# Side-chain changes in a minibinder against ClpS

The target was ClpS from Cytophagia, an adaptor protein of the Clp protease system.

Target sequence: MRLSYKEQESVDVLEEVVEEDLCDLVVFNDDVNTFEHVINILMKVCKHSAEQAEQCTLLIHYKGKCTVKHGSFTELRPMCESILDAGITATVM

Starting minibinder, 93 residues: MSEEEKKKRKKRIIRRLKQKLVNAELLAKKLKGRKNKEAAVKAFEENLKNFLKLVKLEKFVEAVEAVGKKPGEKVFDELARVIEKVLEAVKAQ

Predicted structure:
Amino acid sequence: MRLSYKEQESVDVLEEVVEEDLCDLVVFNDDVNTFEHVINILMKVCKHSAEQAEQCTLLIHYKGKCTVKHGSFTELRPMCESILDAGITATVM
Amino acid sequence: MSEEEKKKRKKRIIRRLKQKLVNAELLAKKLKGRKNKEAAVKAFEENLKNFLKLVKLEKFVEAVEAVGKKPGEKVFDELARVIEKVLEAVKAQ
Repeated sequence: MRLSYKEQESVDVLEEVVEEDLCDLVVFNDDVNTFEHVINILMKVCKHSAEQAEQCTLLIHYKGKCTVKHGSFTELRPMCESILDAGITATVM
Repeated sequence: MSEEEKKKRKKRIIRRLKQKLVNAELLAKKLKGRKNKEAAVKAFEENLKNFLKLVKLEKFVEAVEAVGKKPGEKVFDELARVIEKVLEAVKAQ
């Protein structure tokens, strides 16, 4: 998790505009989605290269989860919703 | 700590709790009927508990743990209700 007070450097510059905290988009393993489907969704939604999507998909499968994107809650929430709509378990953390 | 700094910290805590509430509600809706949500429940629970400890709201950790001990079909709805109670408590201060 990257939501720590150590990310305070952005507060002083754009305090009112950046009241959004840094979050992680995490994708979880499930037994219903093929590697190909997960790879395609990561490339489409998270703008992964094919290599990045494949690496994350392997981590999801073998380690149970992978952080696939960092960003603000506002940025990550619609991505998370798109991934969930594709049948892949994900959450923003 | 100045009164202005206390207000900013409280606003940040409320903002982060609202983000977790929105996320719990999204998961409740999108994972309805799914069988393989244990990893997402565990991760969400740990993230929420760690946040509560970080911001000195430990008295609510037990409520989060109680939901996680018997996760049913409505587990994310139950987690959302806990977060709502936390929000009420923070806003009262």

The target site comprised a helical face (Phe73 to Asp85), adjoining strands bearing Phe28, Thr91 and Met93, and loops carrying Asp21, Asp31 and Thr89. The binder met it with its first two helices and the loop between them. All structures were modelled, and effects on binding were predicted from those models rather than measured.

## 1. Positions 39 and 85

The first candidate had glutamine in place of Ala39, which rested on target Phe28, and alanine in place of Lys85, a helix 4 residue without steady target contact. Predicted binding was essentially unchanged, and the starting sequence remained the working design. Gln39 touched target Gly64 instead. Binder Arg34 traded its hydrogen bond to target Thr89 for one to the backbone of target Leu84.

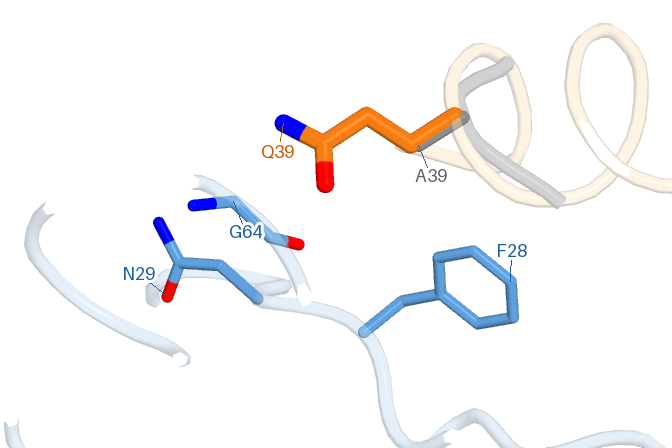
Glutamine (orange) in place of Ala39 (gray), with target Phe28, Asn29 and Gly64 (blue). Here and below, any dashes link polar atoms that lie close in one sampled model; the text goes by what most predictions agree on, which may be fewer bonds.

## 2. Positions 22 and 40

Tryptophan in place of Val22, which contacted target Phe73, came with tyrosine in place of Ala40, which grazed target Phe28 and Thr89. Predicted affinity was far lower. Both rings made additional contacts, but the binder shifted, and its Leu27 and Leu31 left target Leu84. One or both rings were probably too bulky.

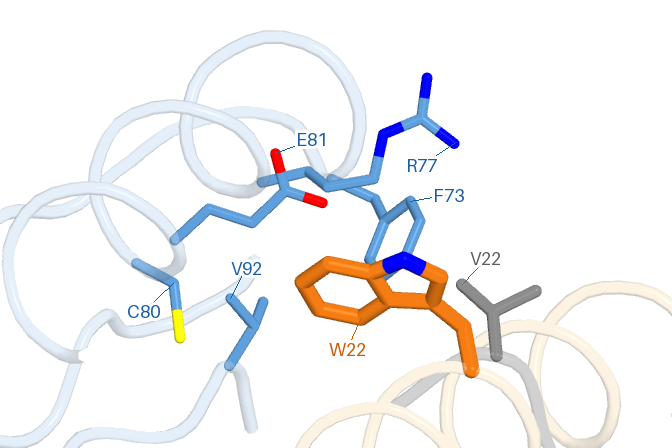
Tryptophan in place of Val22, with target Phe73, Arg77, Cys80, Glu81 and Val92.

## 3. Position 44

Helix 2 received methionine in place of Phe44, which only brushed target Thr91 and Met93. Predicted affinity stayed about level, and the change was not kept. Met44 made no steady target contact, suggesting that the ring had contributed little directly.

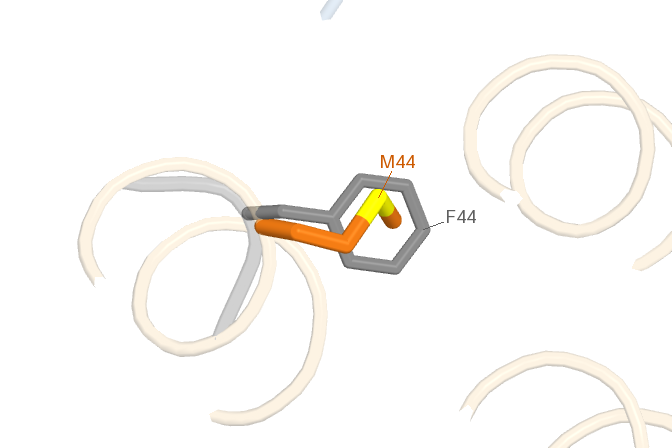
Methionine in place of Phe44, with the old binder laid onto the new pose.

## 4. Positions 8 and 47

This candidate carried arginine in place of Lys8, a salt-bridge partner of target Glu15, and glutamine in place of Asn47, which lightly touched target Met93. It was expected to be a weaker binder. Gln47 lay against target Met93, but Arg8 formed no bridge, and binder Asn23 and Leu27 lost contact with target Thr91. Either change could have been responsible.

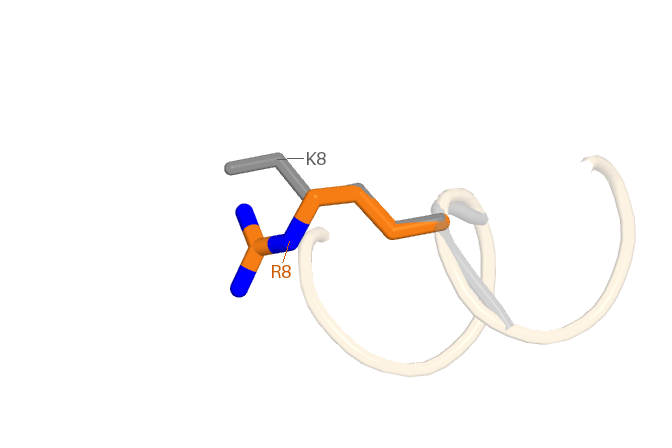
Arginine in place of Lys8, with the old binder laid onto the new pose.

## 5. Positions 16 and 26

Helix 1 took threonine in place of Arg16, which paired with target Asp21, and tyrosine in place of Leu26, which lay against target Glu81 and Leu84. Predicted binding was sharply reduced, and no reliable pose emerged. A lost charge pair, crowding against the target helix, or both may have been the cause.

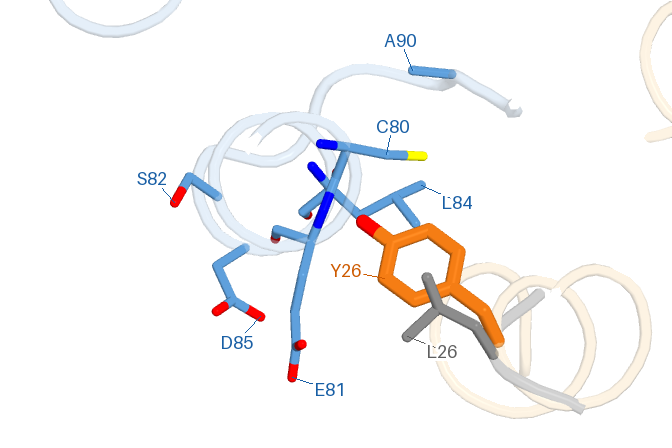
Tyrosine in place of Leu26, overlaid on the earlier pose near target Glu81, Leu84 and Asp85.

## 6. Position 31

The single change was phenylalanine in place of Leu31, which contacted target Leu84 and Thr89. It was expected to hurt considerably. Phe31 only skimmed target Leu84, and binder Leu27, Arg34 and Ala43 also lost contacts. The rigid ring apparently fitted less well than branched leucine.

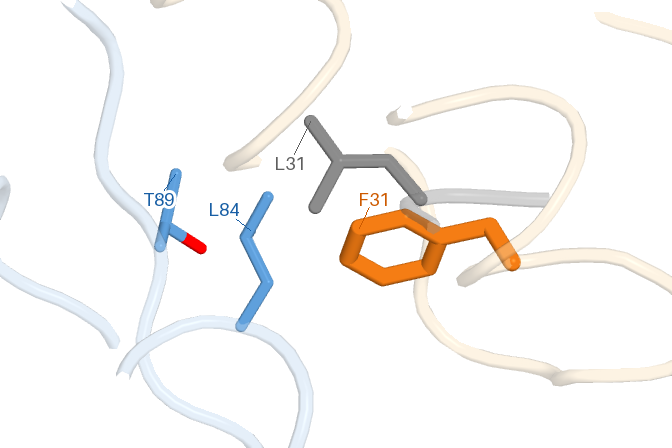
Phenylalanine in place of Leu31, with target Leu84 and Thr89.

## 7. Position 44

Arginine was put in place of Phe44, at the fringe of target Thr91 and Met93. Predicted affinity was much lower, and the binder could not be placed with confidence. Since methionine was tolerated, this position probably needed a nonpolar side chain, perhaps to support the binder's own fold.

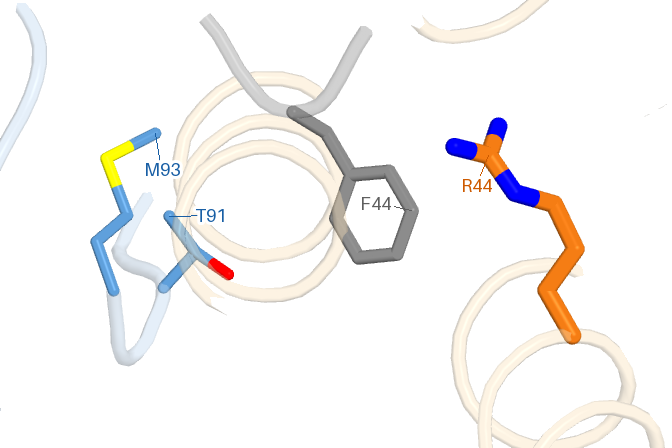
Arginine in place of Phe44, overlaid on the earlier pose near target Thr91 and Met93.

## 8. Position 23

This candidate had tyrosine in place of Asn23, which hydrogen-bonded to target Thr91 and the backbone of target Val92. A far weaker binder was predicted, with no dependable pose. There was probably too little room for a ring so close to the target strand.

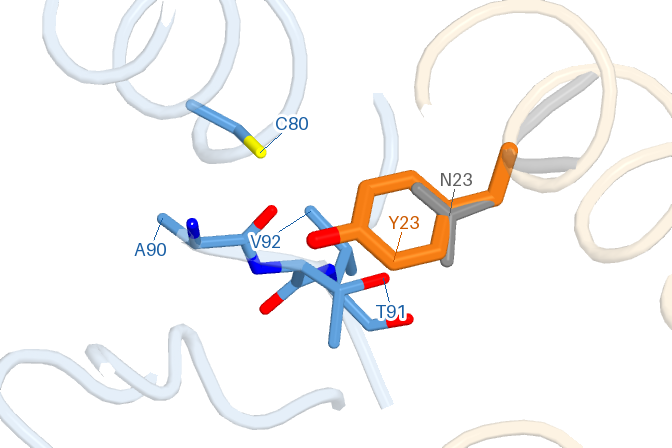
Tyrosine in place of Asn23, overlaid on the earlier pose near target Cys80, Ala90, Thr91 and Val92.

## 9. Positions 23 and 30

Threonine in place of the hydrogen-bonding Asn23 accompanied arginine in place of Lys30, which lay on target Leu84 and formed salt bridges with target Glu81 and Asp85. Predicted binding was improved, and this candidate became the working design.

Thr23 only grazed target Phe73, Thr91 and Val92, without the former hydrogen bonds. Arg30 retained the contacts with target Leu84 and Asp85, and binder Val22 now also reached target Arg77. These contacts did not clearly explain the gain, and neither change was tested alone.

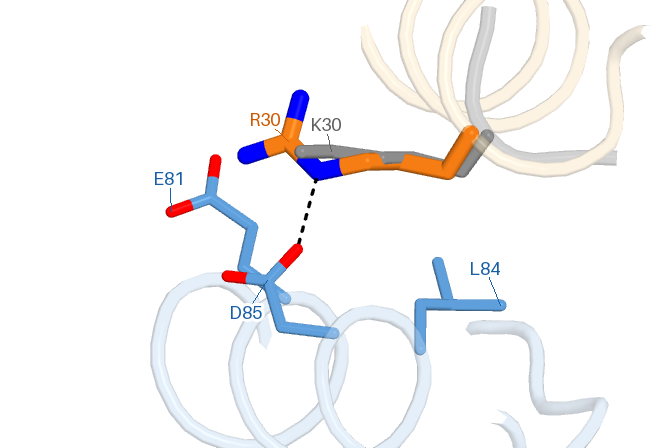
Arginine in place of Lys30, with target Glu81, Leu84 and Asp85.

## 10. Position 30

Valine was tried in place of Arg30, which covered target Leu84 and paired with target Asp85. Predicted affinity fell steeply. Val30 touched both residues but could form no salt bridge, and the pose moved. A long, positively charged side chain probably helped anchor this end of helix 1.

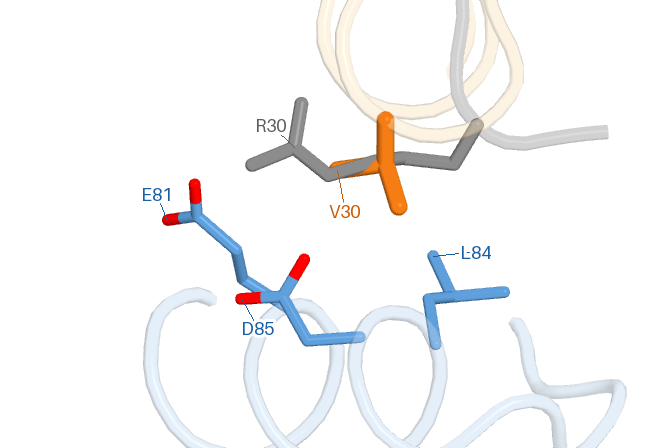
Valine in place of Arg30, with target Glu81, Leu84 and Asp85.

## 11. Positions 11 and 16

Asparagine stood in place of both Lys11, which had no steady target partner, and Arg16, which lay against target Asp21. Predicted binding was about the same, and neither change was retained. Asn11 stayed clear of the target and Asn16 just reached target Asp21, suggesting that both positive charges were dispensable.

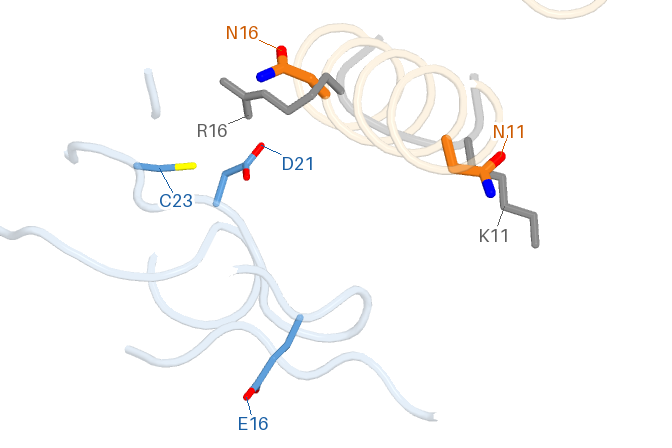
Asparagine in place of Arg16 and Lys11, with target Glu16, Asp21 and Cys23.

## 12. Position 52

Helix 2 received lysine in place of Leu52, which made no lasting target contact. The candidate was expected to be a much weaker binder, and its pose was uncertain. Interface contacts offered no explanation, although the charge may have disturbed packing within the binder.

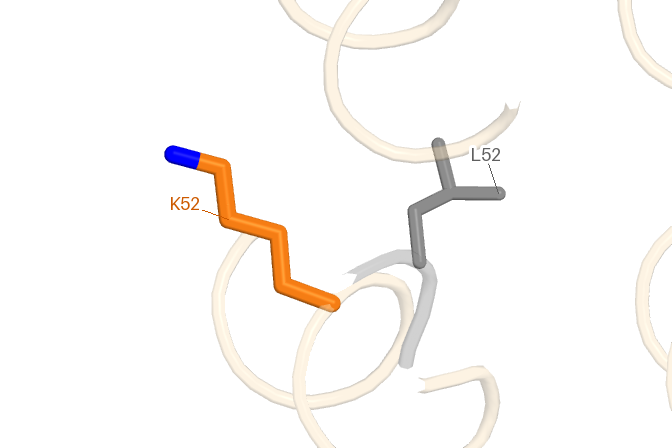
Lysine in place of Leu52, overlaid on the earlier pose.

## 13. Positions 22 and 34

Alanine went in place of Val22, which contacted target Phe73 and Arg77, and glutamine in place of Arg34, which touched target Gly87 and hydrogen-bonded to the backbone of target Leu84. The pair was predicted to be roughly neutral and was not adopted. Ala22 still met target Phe73, while Gln34 merely brushed target Thr89. A salt bridge gained between binder Arg15 and target Glu19 may have offset the losses.

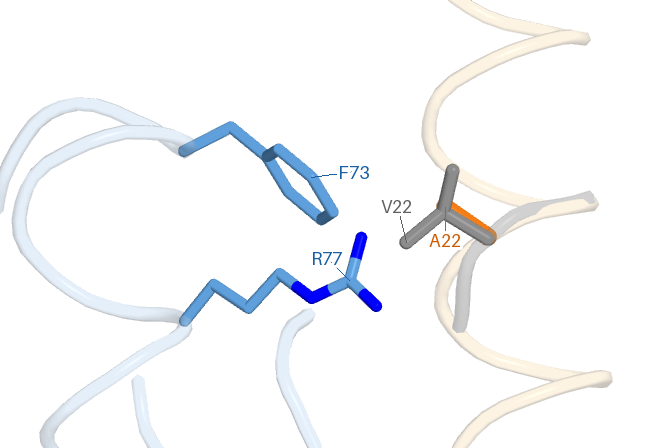
Alanine in place of Val22, with target Phe73 and Arg77.

## 14. Positions 15 and 36

Phenylalanine in place of Arg15 was combined with leucine in place of Asn36. Arg15 had paired with target Asp21 and hydrogen-bonded to the backbone of target Glu19, whereas Asn36 had scarcely reached target Asp31. Predicted affinity was lower. Neither new residue held a steady contact, and the binder shifted. Losing a positive charge beside the acidic loop was a plausible cause, though it was not isolated.

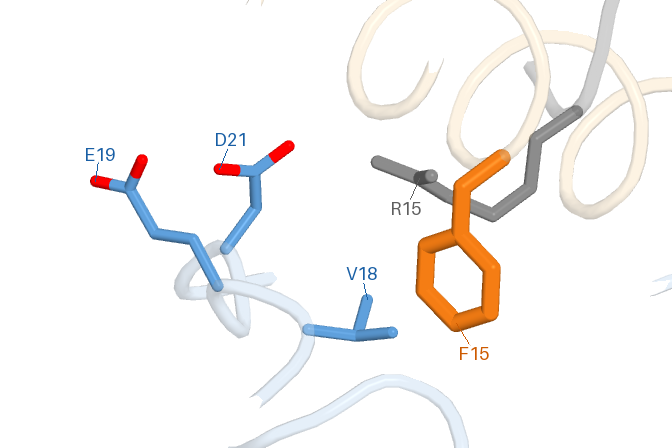
Phenylalanine in place of Arg15, with target Val18, Glu19 and Asp21.

## 15. Position 36

The binder's loop took arginine in place of Asn36, which lay just within reach of target Asp31. With predicted binding effectively unchanged, the working design stood. Arg36 touched target Asp30 and formed a salt bridge with target Asp31, but binder Leu26 left target Leu84. Salt bridges exposed to water often add little, which may have applied here.

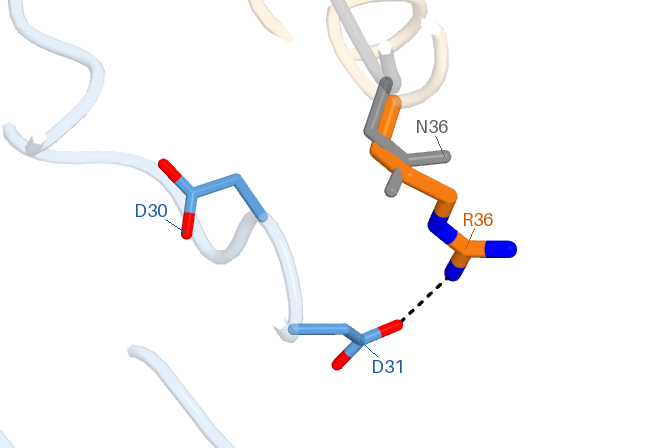
Arginine in place of Asn36, with target Asp30 and Asp31.

## 16. Position 40

This candidate had valine in place of Ala40, which in the working design rested on target Phe28. Predicted affinity was higher, and the change was carried forward. Val40 kept that contact and added target Thr89 and Thr91. Its small branched side chain probably filled spare room, without the displacement seen in the candidate carrying Tyr40 and Trp22.

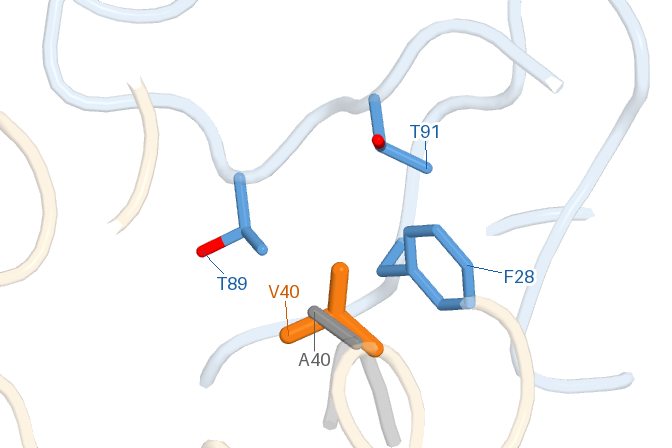
Valine in place of Ala40, with target Phe28, Thr89 and Thr91.

## 17. Position 47

Leucine was introduced in place of Asn47, which now lay against target Met93. Predicted binding was greatly reduced, and no trustworthy pose was found. The contacts did not explain this, as leucine ordinarily suits a methionine neighbour. With the earlier glutamine candidate, the result hinted at a preference for a short polar side chain.

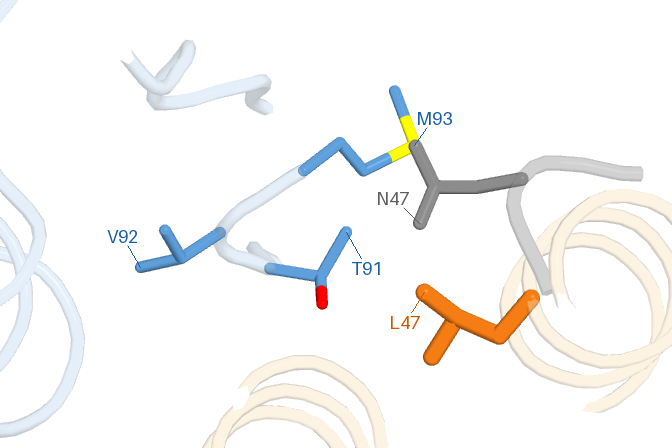
Leucine in place of Asn47, overlaid on the earlier pose near target Thr91, Val92 and Met93.

## 18. Positions 36 and 43

Phenylalanine in place of Asn36, now hydrogen-bonded to target Asp31, came with glutamate in place of Ala43, which sat against target Phe28 and Met93. Together they were expected to hurt severely, and the pose was unresolved. Pressing a charge into that nonpolar patch seemed the likelier cause, but Phe36 could have contributed.

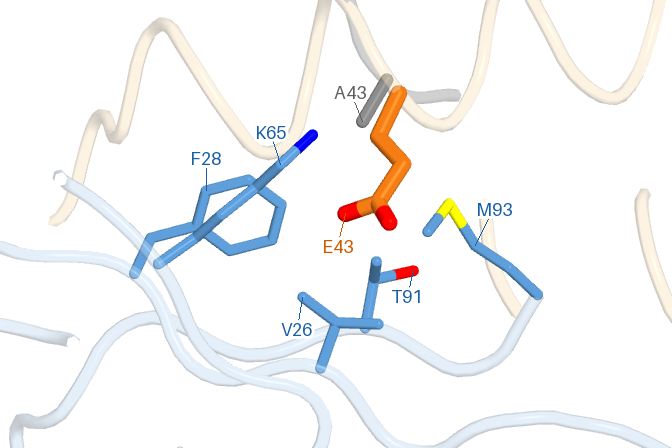
Glutamate in place of Ala43, overlaid on the earlier pose near target Val26, Phe28 and Met93.

## 19. Positions 19 and 39

Histidine stood in place of Gln19, which contacted target Phe73, and glutamate in place of Ala39, which contacted target Phe28. Predicted affinity was far lower. His19 kept its contact, but Glu39 only grazed target Phe28, Lys63 and Gly64, and the pose moved. Because neutral glutamine had been tolerated at position 39, the charge was suspect, although histidine could not be excluded.

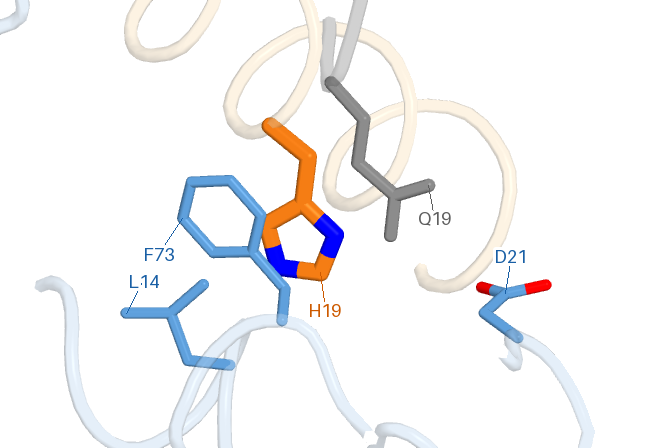
Histidine in place of Gln19, with target Leu14, Asp21 and Phe73.

## Final design and target preferences

Candidate 16 was the best overall, with threonine in place of Asn23, arginine in place of Lys30 and valine in place of Ala40. Its interface was modelled with confidence, and it was expected to be a much stronger binder than the starting design.

Final sequence: MSEEEKKKRKKRIIRRLKQKLVTAELLAKRLKGRKNKEAVVKAFEENLKNFLKLVKLEKFVEAVEAVGKKPGEKVFDELARVIEKVLEAVKAQ

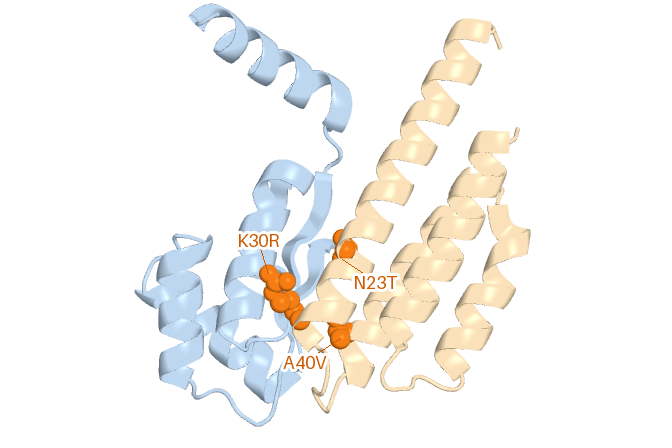
The final complex, with the target pale blue, the binder pale orange and the changed side chains as orange spheres.

On binder helix 1, the predictions favored aliphatic side chains at positions 22, 26, 27 and 31, spread over target Phe73, Leu84, Thr89 and Thr91. They also favored compact threonine at 23 together with arginine at 30, facing target Asp85, and probably a positive charge at 15 near target Asp21. On helix 2, the preferred arrangement set valine at 40 and alanines at 39 and 43 over target Phe28, with asparagine at 47 beside target Met93 and nonpolar residues at 44 and 52.

Single changes argued against aromatic rings at binder positions 23 and 31, valine at 30, leucine at 47, and positive charges at 44 and 52. Paired changes argued, less certainly, against large rings at 22, 26 and 40, and against glutamate facing target Phe28.